# Nanobody design against a Rotaria Apple domain-containing protein

The target is the Apple domain-containing protein from Rotaria sp. Silwood2.

Target sequence, which may be a single domain of the protein: MIMSSMIDVEFRCPNASCYPLAKISVSRLLYCQTACLAQERCRTINFHQSNNLCELFAEVPDNNDTILANTGTVLMTIIDGTRVPFD

Starting nanobody (VHH), numbered sequentially along the chain: QVQLVESGGGLVQAGGSLRLSCAASGRTFSLDFMGWFRQAPGKEREFVAVVALKYGSTDYAHSVKGRFTISRDNAKNTVYLQMNSLKPEDTAVYYCAVISLSSSGDLKEYWGQGTQVTVSS

Predicted structure:
């Protein structure tokens, strides 16, 4: 396991300086997860199953204000020490 | 670009097994996925299984989970699809694919010519 997951929640940016590194359209969580692992700054993803939206973030959830309920969305975060460099 | 050669298709009775192979030649990038899609007559091509080449993570269509297993040969650019407990509804042309994920998140798909799998009742 390279990333941990939480289901039916999404990451919410804690402030205005936080914004997605990227928003990409992918049909599988695996593609969203891999995009994050390949992006040096990425620490967190939201994958919205209903519309195939993958959002990448440099920030990690650090309190309840950064995690919101959202049915059908998967939140994943990088497990410390598991980053593999982008080739 | 990448060239894909599938093999292992054929006719099999329901409940039987087949093992598909796909050899990739040319370049693959570390972000690539290799996998399988299938298309039955009169239906759209559908996802079957995929493996991330760098990380080894896999994903499966719900309809094949538990029956099909994707694997790769670490020494070669070859992936396999072990298909067990085959059903007539698995009858389709099976296509090998390389799926490249760019640094900007764009996906590009490269397809093989396909191999026929027919499951008789």
């Amino acid at each position: 396991m390279i990333m941990s997951s939480m289901i039916d929640v999404e990451f919410r940016c804690p402030n205005a300086s936080c914004y997605p590194l990227a928003k990409i359209s992918v049909s599988r969580l695996l593609y969203c997860q891999t995009a994050c692992l390949a992006q040096e700054r990425c620490r967190t993803i939201n994958f919205h199953q209903s519309n195939n939206l993958c959002e990448l973030f440099a920030e990690v959830p650090d309190n309840n204000d950064t995690i919101l309920a959202n049915t059908g969305t998967v939140l994943m975060t990088i497990i410390d020490g598991t980053r593999v460099p982008f080739d | 670009q990448v060239q894909l050669v599938e093999s292992g298709g054929g006719l099999v009775q329901a409940g039987g097994s087949l093992r598909l192979s796909c050899a990739a030649s040319g370049r693959t990038f570390s972000l690539d996925f290799m996998g399988w899609f299938r298309q039955a007559p009169g239906k759209e091509r559908e996802f079957v299984a995929v493996v991330a080449l760098k990380y080894g993570s896999t994903d499966y269509a719900h309809s094949v989970k538990g029956r099909f297993t994707i694997s790769r040969d670490n020494a070669k650019n070859t992936v396999y699809l072990q298909m067990n407990s085959l059903k007539p509804e698995d009858t389709a042309v099976y296509y090998c694919a390389v799926i490249s994920l760019s640094s900007s998140g764009d996906l590009k798909e490269y397809w093989g010519q396909g191999t026929q799998v027919t499951v008789s009742s």

All structures and binding effects described here are computed, and none has been measured.

## Step 1: L31D

With L31D the design is less likely to bind, by the model, than the starting nanobody. Binder Leu31, in CDR1, rests against Ala38 on the target's helix. With aspartate in its place, the model finds no reliable placement for the nanobody. Alanine offers a small nonpolar surface and nothing to pair with a charge, so the likely cost is trading a hydrophobic contact for a carboxylate that prefers water. The starting design remains the parent sequence, the best so far and the one on which the next substitution is made.

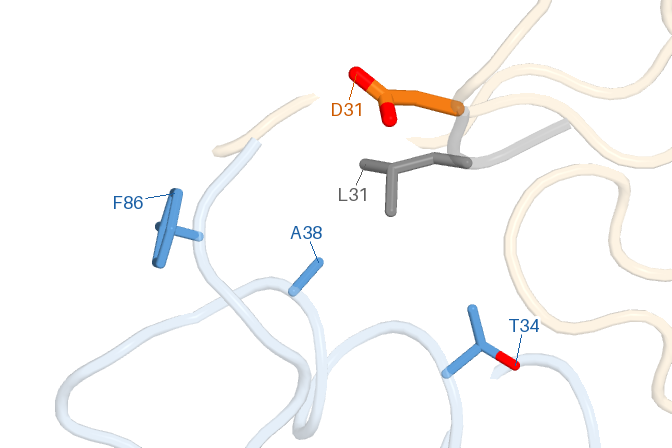
L31D near target Thr34, Ala38 and Phe86, with the old side chain in gray, the new one in orange and target residues in blue. Here and below, any dashes link polar atoms that lie close in one sampled model; a bond that most other predictions lack is treated as absent in the text.

## Step 2: D59K

D59K gives a poorer predicted binder than the parent sequence. Asp59, in the binder's CDR2, forms a salt bridge with Arg28 in a target loop and also lies against target Leu30. The lysine variant has no dependable docked position. Reversing the charge removes the arginine's partner and puts another positive group near it, and either effect could account for the decline. Asp59 stays.

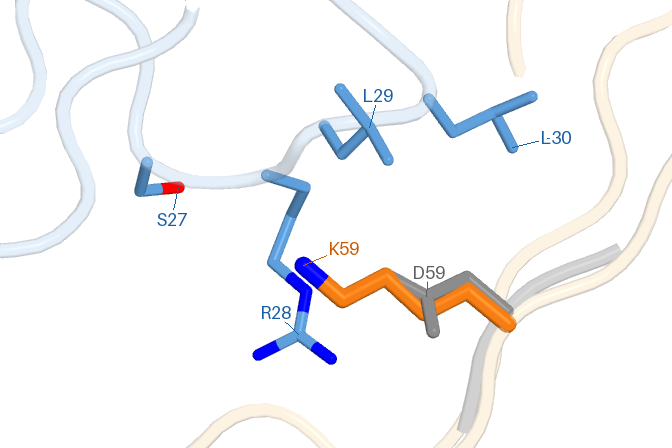
D59K laid onto the earlier design's pose, beside target Ser27, Arg28, Leu29 and Leu30.

## Step 3: S104A

Predicted affinity is essentially unchanged by S104A. Binder Ser104, in CDR3, only grazes Ile24 on a target strand, and alanine does the same. Removing the hydroxyl neither costs nor creates a meaningful contact, which suggests that this position sits at the margin of the interface. The substitution is not carried forward.

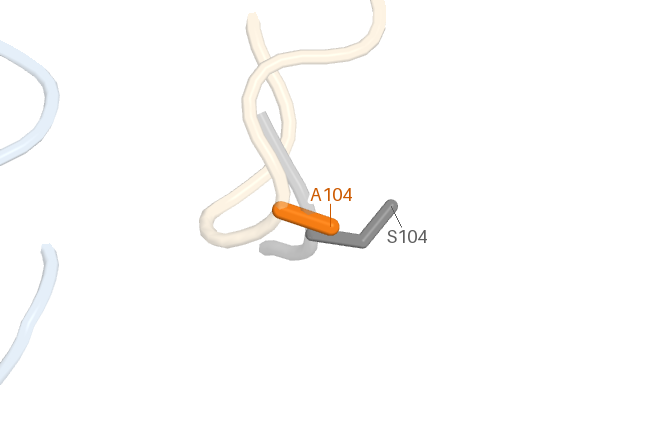
S104A, with no target residue close enough to be drawn.

## Step 4: S57L

The S57L design scores above the parent sequence in predicted binding. Serine at this CDR2 position makes only a glancing contact with target Leu30, whereas leucine settles against both Leu30 and Gln33 on the helix. The longer, nonpolar side chain probably covers surface that serine is too short to reach. Although glutamine has a polar tip, its methylene groups make a reasonable neighbor for leucine. This design becomes the parent sequence.

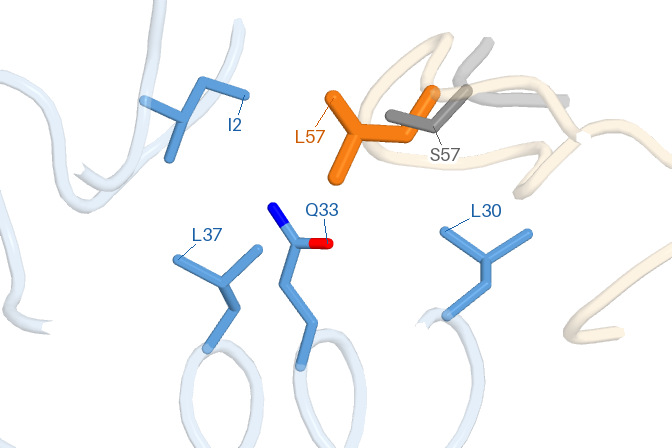
S57L among target Ile2, Leu30, Gln33 and Leu37.

## Step 5: D59N

Predicted affinity decreases sharply when D59N is added to the S57L parent sequence. The parent's Asp59 pairs with target Arg28 and touches Leu30, but the asparagine variant cannot be placed with confidence. Asparagine is nearly the same size and shape as aspartate and can still form hydrogen bonds, yet it has no charge. The result therefore points to the negative charge as the important feature, and shows that a design can suffer here without a repulsive lysine. Aspartate is retained.

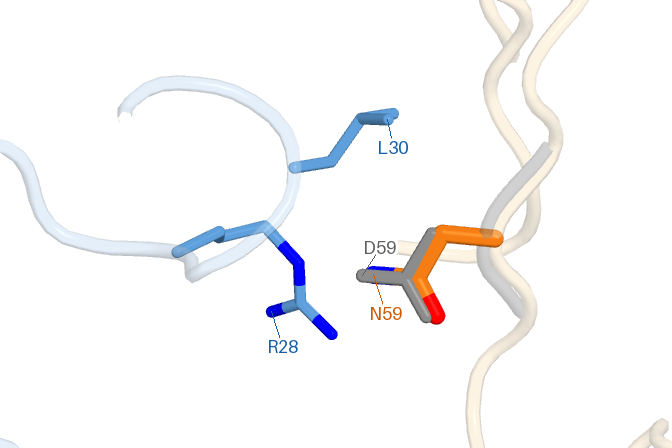
D59N laid onto the earlier design's pose, next to target Arg28 and Leu30.

## Step 6: F33M

F33M leaves the design about as likely to bind, by the model, as the parent sequence. Binder Phe33, in CDR1, lies across Leu30, Tyr31 and Thr34 of the target helix. Methionine keeps Tyr31 and Thr34 but gives up Leu30.

The rest of the interface shifts as well. Binder Ser30 gains a hydrogen bond to target Asp87, binder Val50 meets target Tyr31, and binder Lys54 meets target Val84. Meanwhile, binder Tyr55 loses target Thr34 and binder Leu57 loses target Gln33. These gains and losses may roughly cancel, with flexible, nonpolar methionine serving as an adequate substitute for the ring. The parent sequence keeps Phe33.

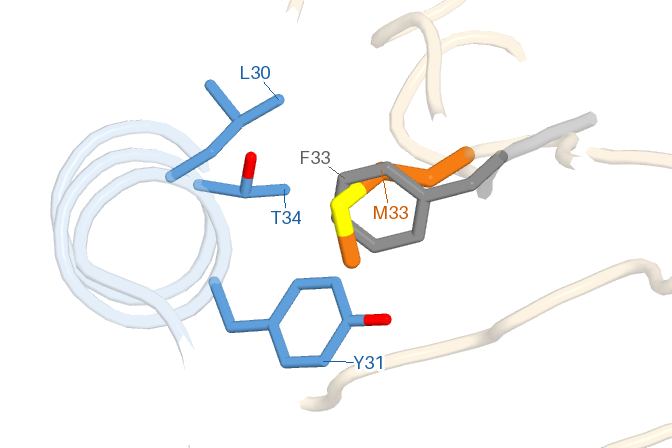
F33M against target Leu30, Tyr31 and Thr34.

## Step 7: D59Q

D59Q makes a much poorer predicted binder. The parent's salt bridge from Asp59 to target Arg28 and its contact with Leu30 give way to a complex with no trustworthy arrangement. Glutamine carries the same neutral amide as asparagine on a longer chain. Extra reach evidently does not compensate, which again suggests that the arginine needs an oppositely charged partner. The substitution is dropped.

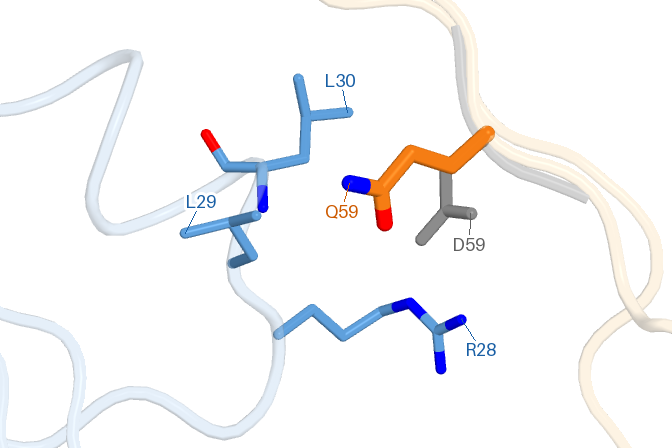
D59Q laid onto the earlier design's pose, near target Arg28, Leu29 and Leu30.

## Step 8: F33V

The F33V design is level with the parent sequence in predicted binding. Although much smaller than phenylalanine, valine still reaches target Leu30, Tyr31 and Thr34. Nearby, binder Leu101 picks up a contact with Thr34 while binder Tyr55 loses its own. Taken with the methionine result, this suggests that position 33 can do its job without an aromatic ring. Valine brings no advantage, so Phe33 stays.

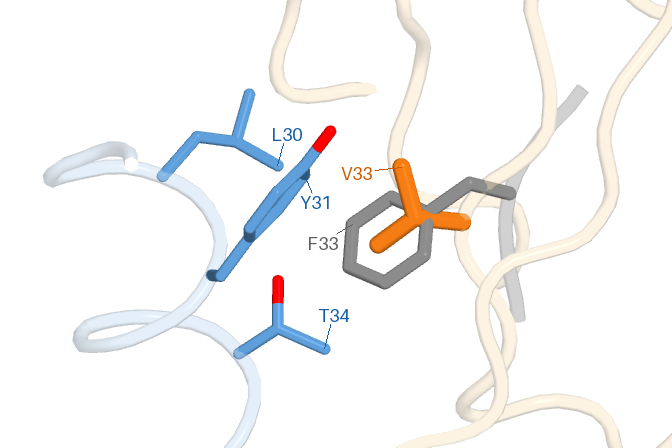
F33V facing target Leu30, Tyr31 and Thr34.

## Step 9: L107F

Predicted affinity decreases with L107F. In the current parent sequence, Leu107 of the binder's CDR3 just brushes target Tyr31. Phenylalanine might be expected to stack with that tyrosine, but it holds no consistent contact with the target. Losing such a light touch does not fully explain the decline. The larger, stiffer ring may fit poorly in the loop, though the contacts do not establish this. Leu107 is kept.

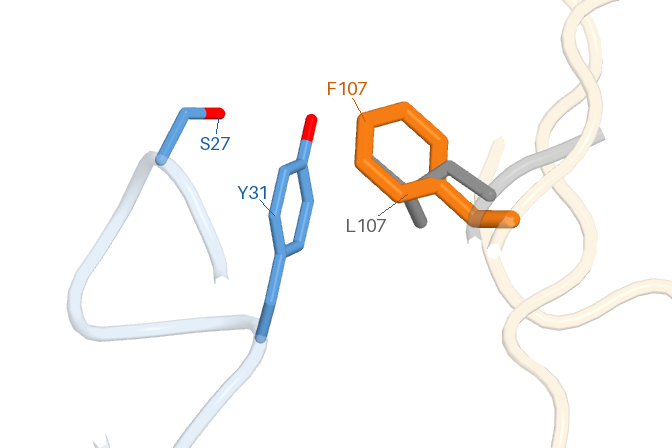
L107F in the vicinity of target Ser27 and Tyr31.

## Step 10: Y55R

With Y55R the design is far less likely to bind, by the model. Binder Tyr55, in CDR2, nestles against Thr34 and Leu37 of the target helix and Pro85 of a target loop. It also hydrogen-bonds to the backbone of Leu37 and Ala38. The arginine variant yields no convincing binding geometry.

Tyrosine suits this site because it combines a broad ring for nonpolar neighbors with a hydroxyl for backbone groups. Arginine can donate hydrogen bonds, but it probably cannot reproduce that fit, and it brings a charge into largely nonpolar surroundings. The parent sequence is unchanged.

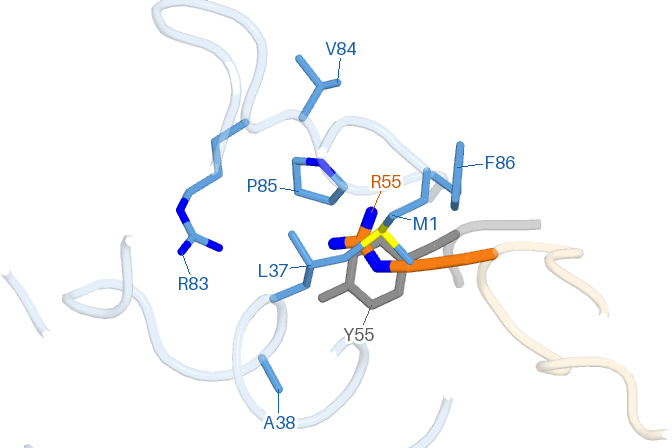
Y55R with target residues including Leu37, Ala38, Arg83, Val84 and Pro85.

## Step 11: Y55P

Y55P scores far below the parent sequence in predicted binding. Tyrosine's contacts with target Thr34, Leu37 and Pro85, and its hydrogen bonds to the helix backbone, have no assured counterpart because the proline variant does not dock reliably. Proline is short, has no side-chain hydrogen-bonding group and may distort CDR2. Since it is uncharged, unwanted charge cannot be the whole explanation for the losses at this position. The missing tyrosine is the more plausible common cause, and Tyr55 remains.

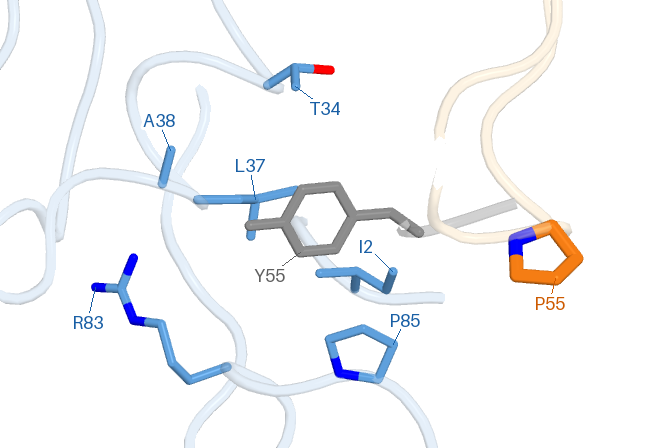
Y55P laid onto the earlier design's pose, with target residues including Thr34, Leu37, Ala38 and Pro85.

## Step 12: Y55K

Y55K also produces a much poorer predicted binder. Where tyrosine sits between the target's helix and Pro85 and bonds to the backbone of Leu37 and Ala38, lysine leaves the nanobody's position uncertain. Its thin, flexible chain is probably a poor replacement for a flat ring, and its charged end is costly to bury. Arginine, proline and lysine all remove the ring and the hydroxyl together, so these steps cannot say which matters more. Lysine is not adopted.

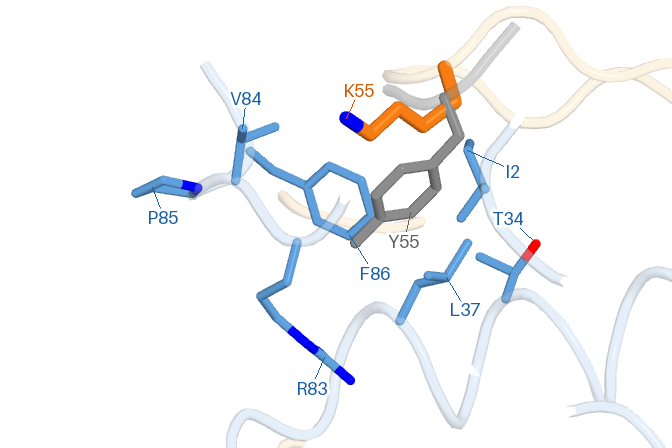
Y55K with target residues including Thr34, Leu37, Arg83, Val84 and Pro85.

## Step 13: D59H

Predicted affinity falls steeply with D59H. Without Asp59, which pairs with target Arg28 and leans on Leu30, the model again fails to settle on a bound arrangement. Histidine is bulkier than aspartate and is ordinarily neutral or positive, so it cannot supply the salt bridge. Lysine, asparagine, glutamine and histidine differ in shape but all lack a negative charge, the simplest explanation for their shared decline. The parent sequence keeps its aspartate.

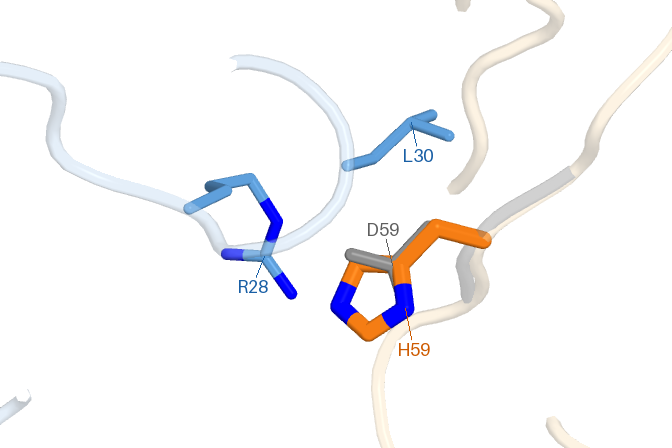
D59H laid onto the earlier design's pose, alongside target Arg28 and Leu30.

## Step 14: F33P

The F33P design is much less likely to bind, by the model, than the parent sequence. Phe33 covers target Leu30, Tyr31 and Thr34, while the proline variant has no credible placement. Loss of size or aromaticity alone is an unlikely reason, because valine is tolerated here. Proline restricts the backbone and removes its amide hydrogen, so it may disturb the end of CDR1 where the loop joins the framework strand. The substitution is set aside.

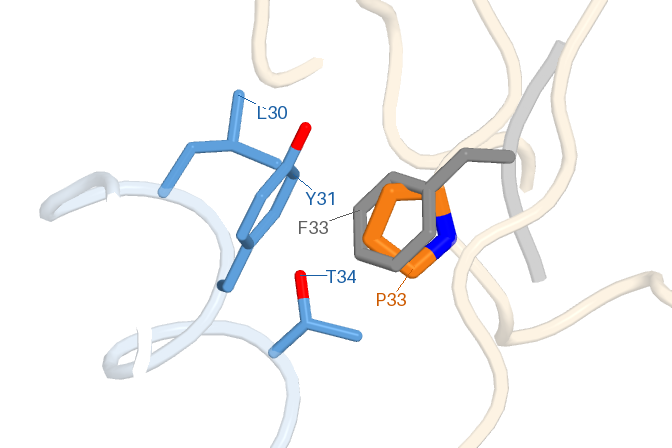
F33P near target Leu30, Tyr31 and Thr34.

## Step 15: L101M

Predicted affinity increases with L101M. In the parent sequence, Leu101 of the binder's CDR3 only skims target Val26, Tyr31 and Ala35. Methionine makes firm contact with Tyr31, Thr34 and Ala35, all on the helix. Its unbranched, flexible chain probably follows this surface more closely than leucine can, and its sulfur is a good neighbor for an aromatic ring. The S57L/L101M design becomes the parent sequence.

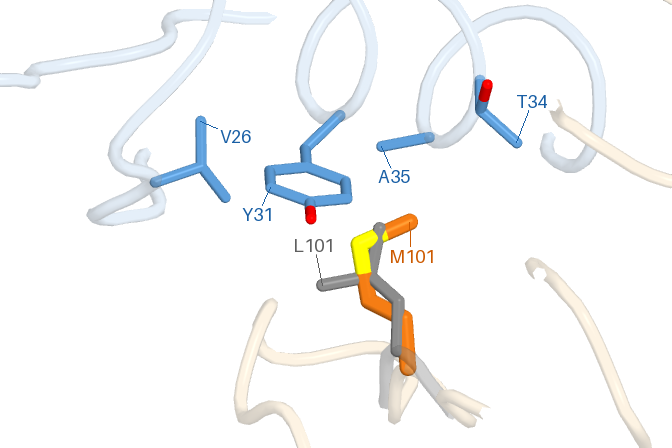
L101M among target Val26, Tyr31, Thr34 and Ala35.

## Step 16: V50L

V50L gives a better predicted binder than the S57L/L101M parent sequence. In that parent, Val50 of the binder's CDR2 touches target Leu30. Leucine keeps this contact and extends to Tyr31, and binder Tyr55 gains a hydrogen bond to the backbone of target Ala38. The extra carbon likely fills space against the helix while keeping the contact nonpolar, and may help seat the rest of CDR2. The substitution is carried forward.

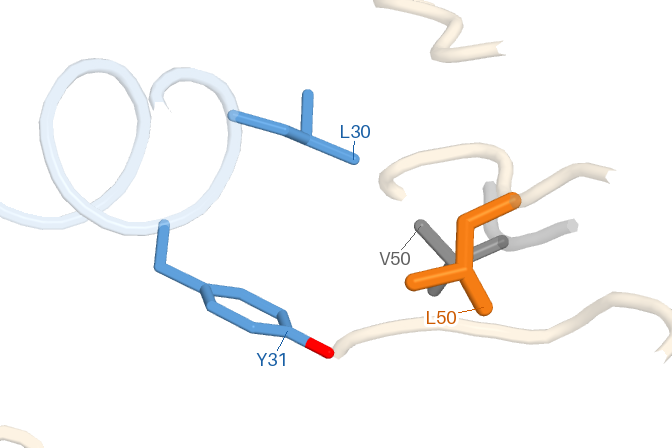
V50L against target Leu30 and Tyr31.

## The resulting design: V50L/S57L/L101M

The best design overall is V50L/S57L/L101M. It is a far better predicted binder than the starting nanobody, and its interface is modelled with confidence.

Final sequence: QVQLVESGGGLVQAGGSLRLSCAASGRTFSLDFMGWFRQAPGKEREFVALVALKYGLTDYAHSVKGRFTISRDNAKNTVYLQMNSLKPEDTAVYYCAVISMSSSGDLKEYWGQGTQVTVSS

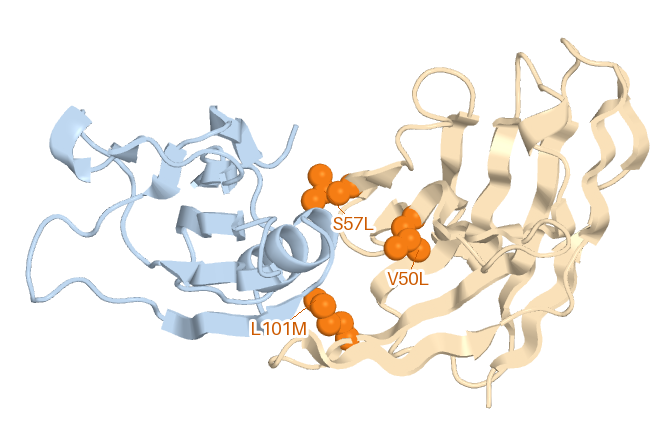
The whole final complex, with the target in pale blue, the binder in pale orange and the side chains that differ from the start as orange spheres.

## What this target wants from a binder

The predictions favor keeping binder Asp59 and Tyr55, where every replacement tried lowers predicted affinity. Asp59 supplies a negative charge for target Arg28, which framework Phe47 also contacts. In the final design, Tyr55 lies against target Ile2, Thr34, Leu37 and Val84 and hydrogen-bonds to the backbone of Leu37 and Ala38, with binder Lys54 also touching Val84. Glutamate at 59 and other aromatic residues at 55 remain untested.

Between these anchors, the predictions favor close nonpolar coverage of the target helix, and each improvement comes from a side chain that extends it. Binder Leu50 meets target Leu30 and Tyr31, Leu57 meets Ile2, Leu30 and Gln33, and Met101 meets Tyr31, Thr34 and Ala35. Binder position 33 faces the same helix and accepts phenylalanine, methionine or valine about equally, while serine and alanine are interchangeable at peripheral position 104.

The predictions argue against neutral or positive residues at binder position 59, arginine, lysine or proline at 55, proline at 33 and aspartate at 31. Added hydrophobic bulk appears to help only where it reaches the target, and at position 107 the model prefers leucine to phenylalanine.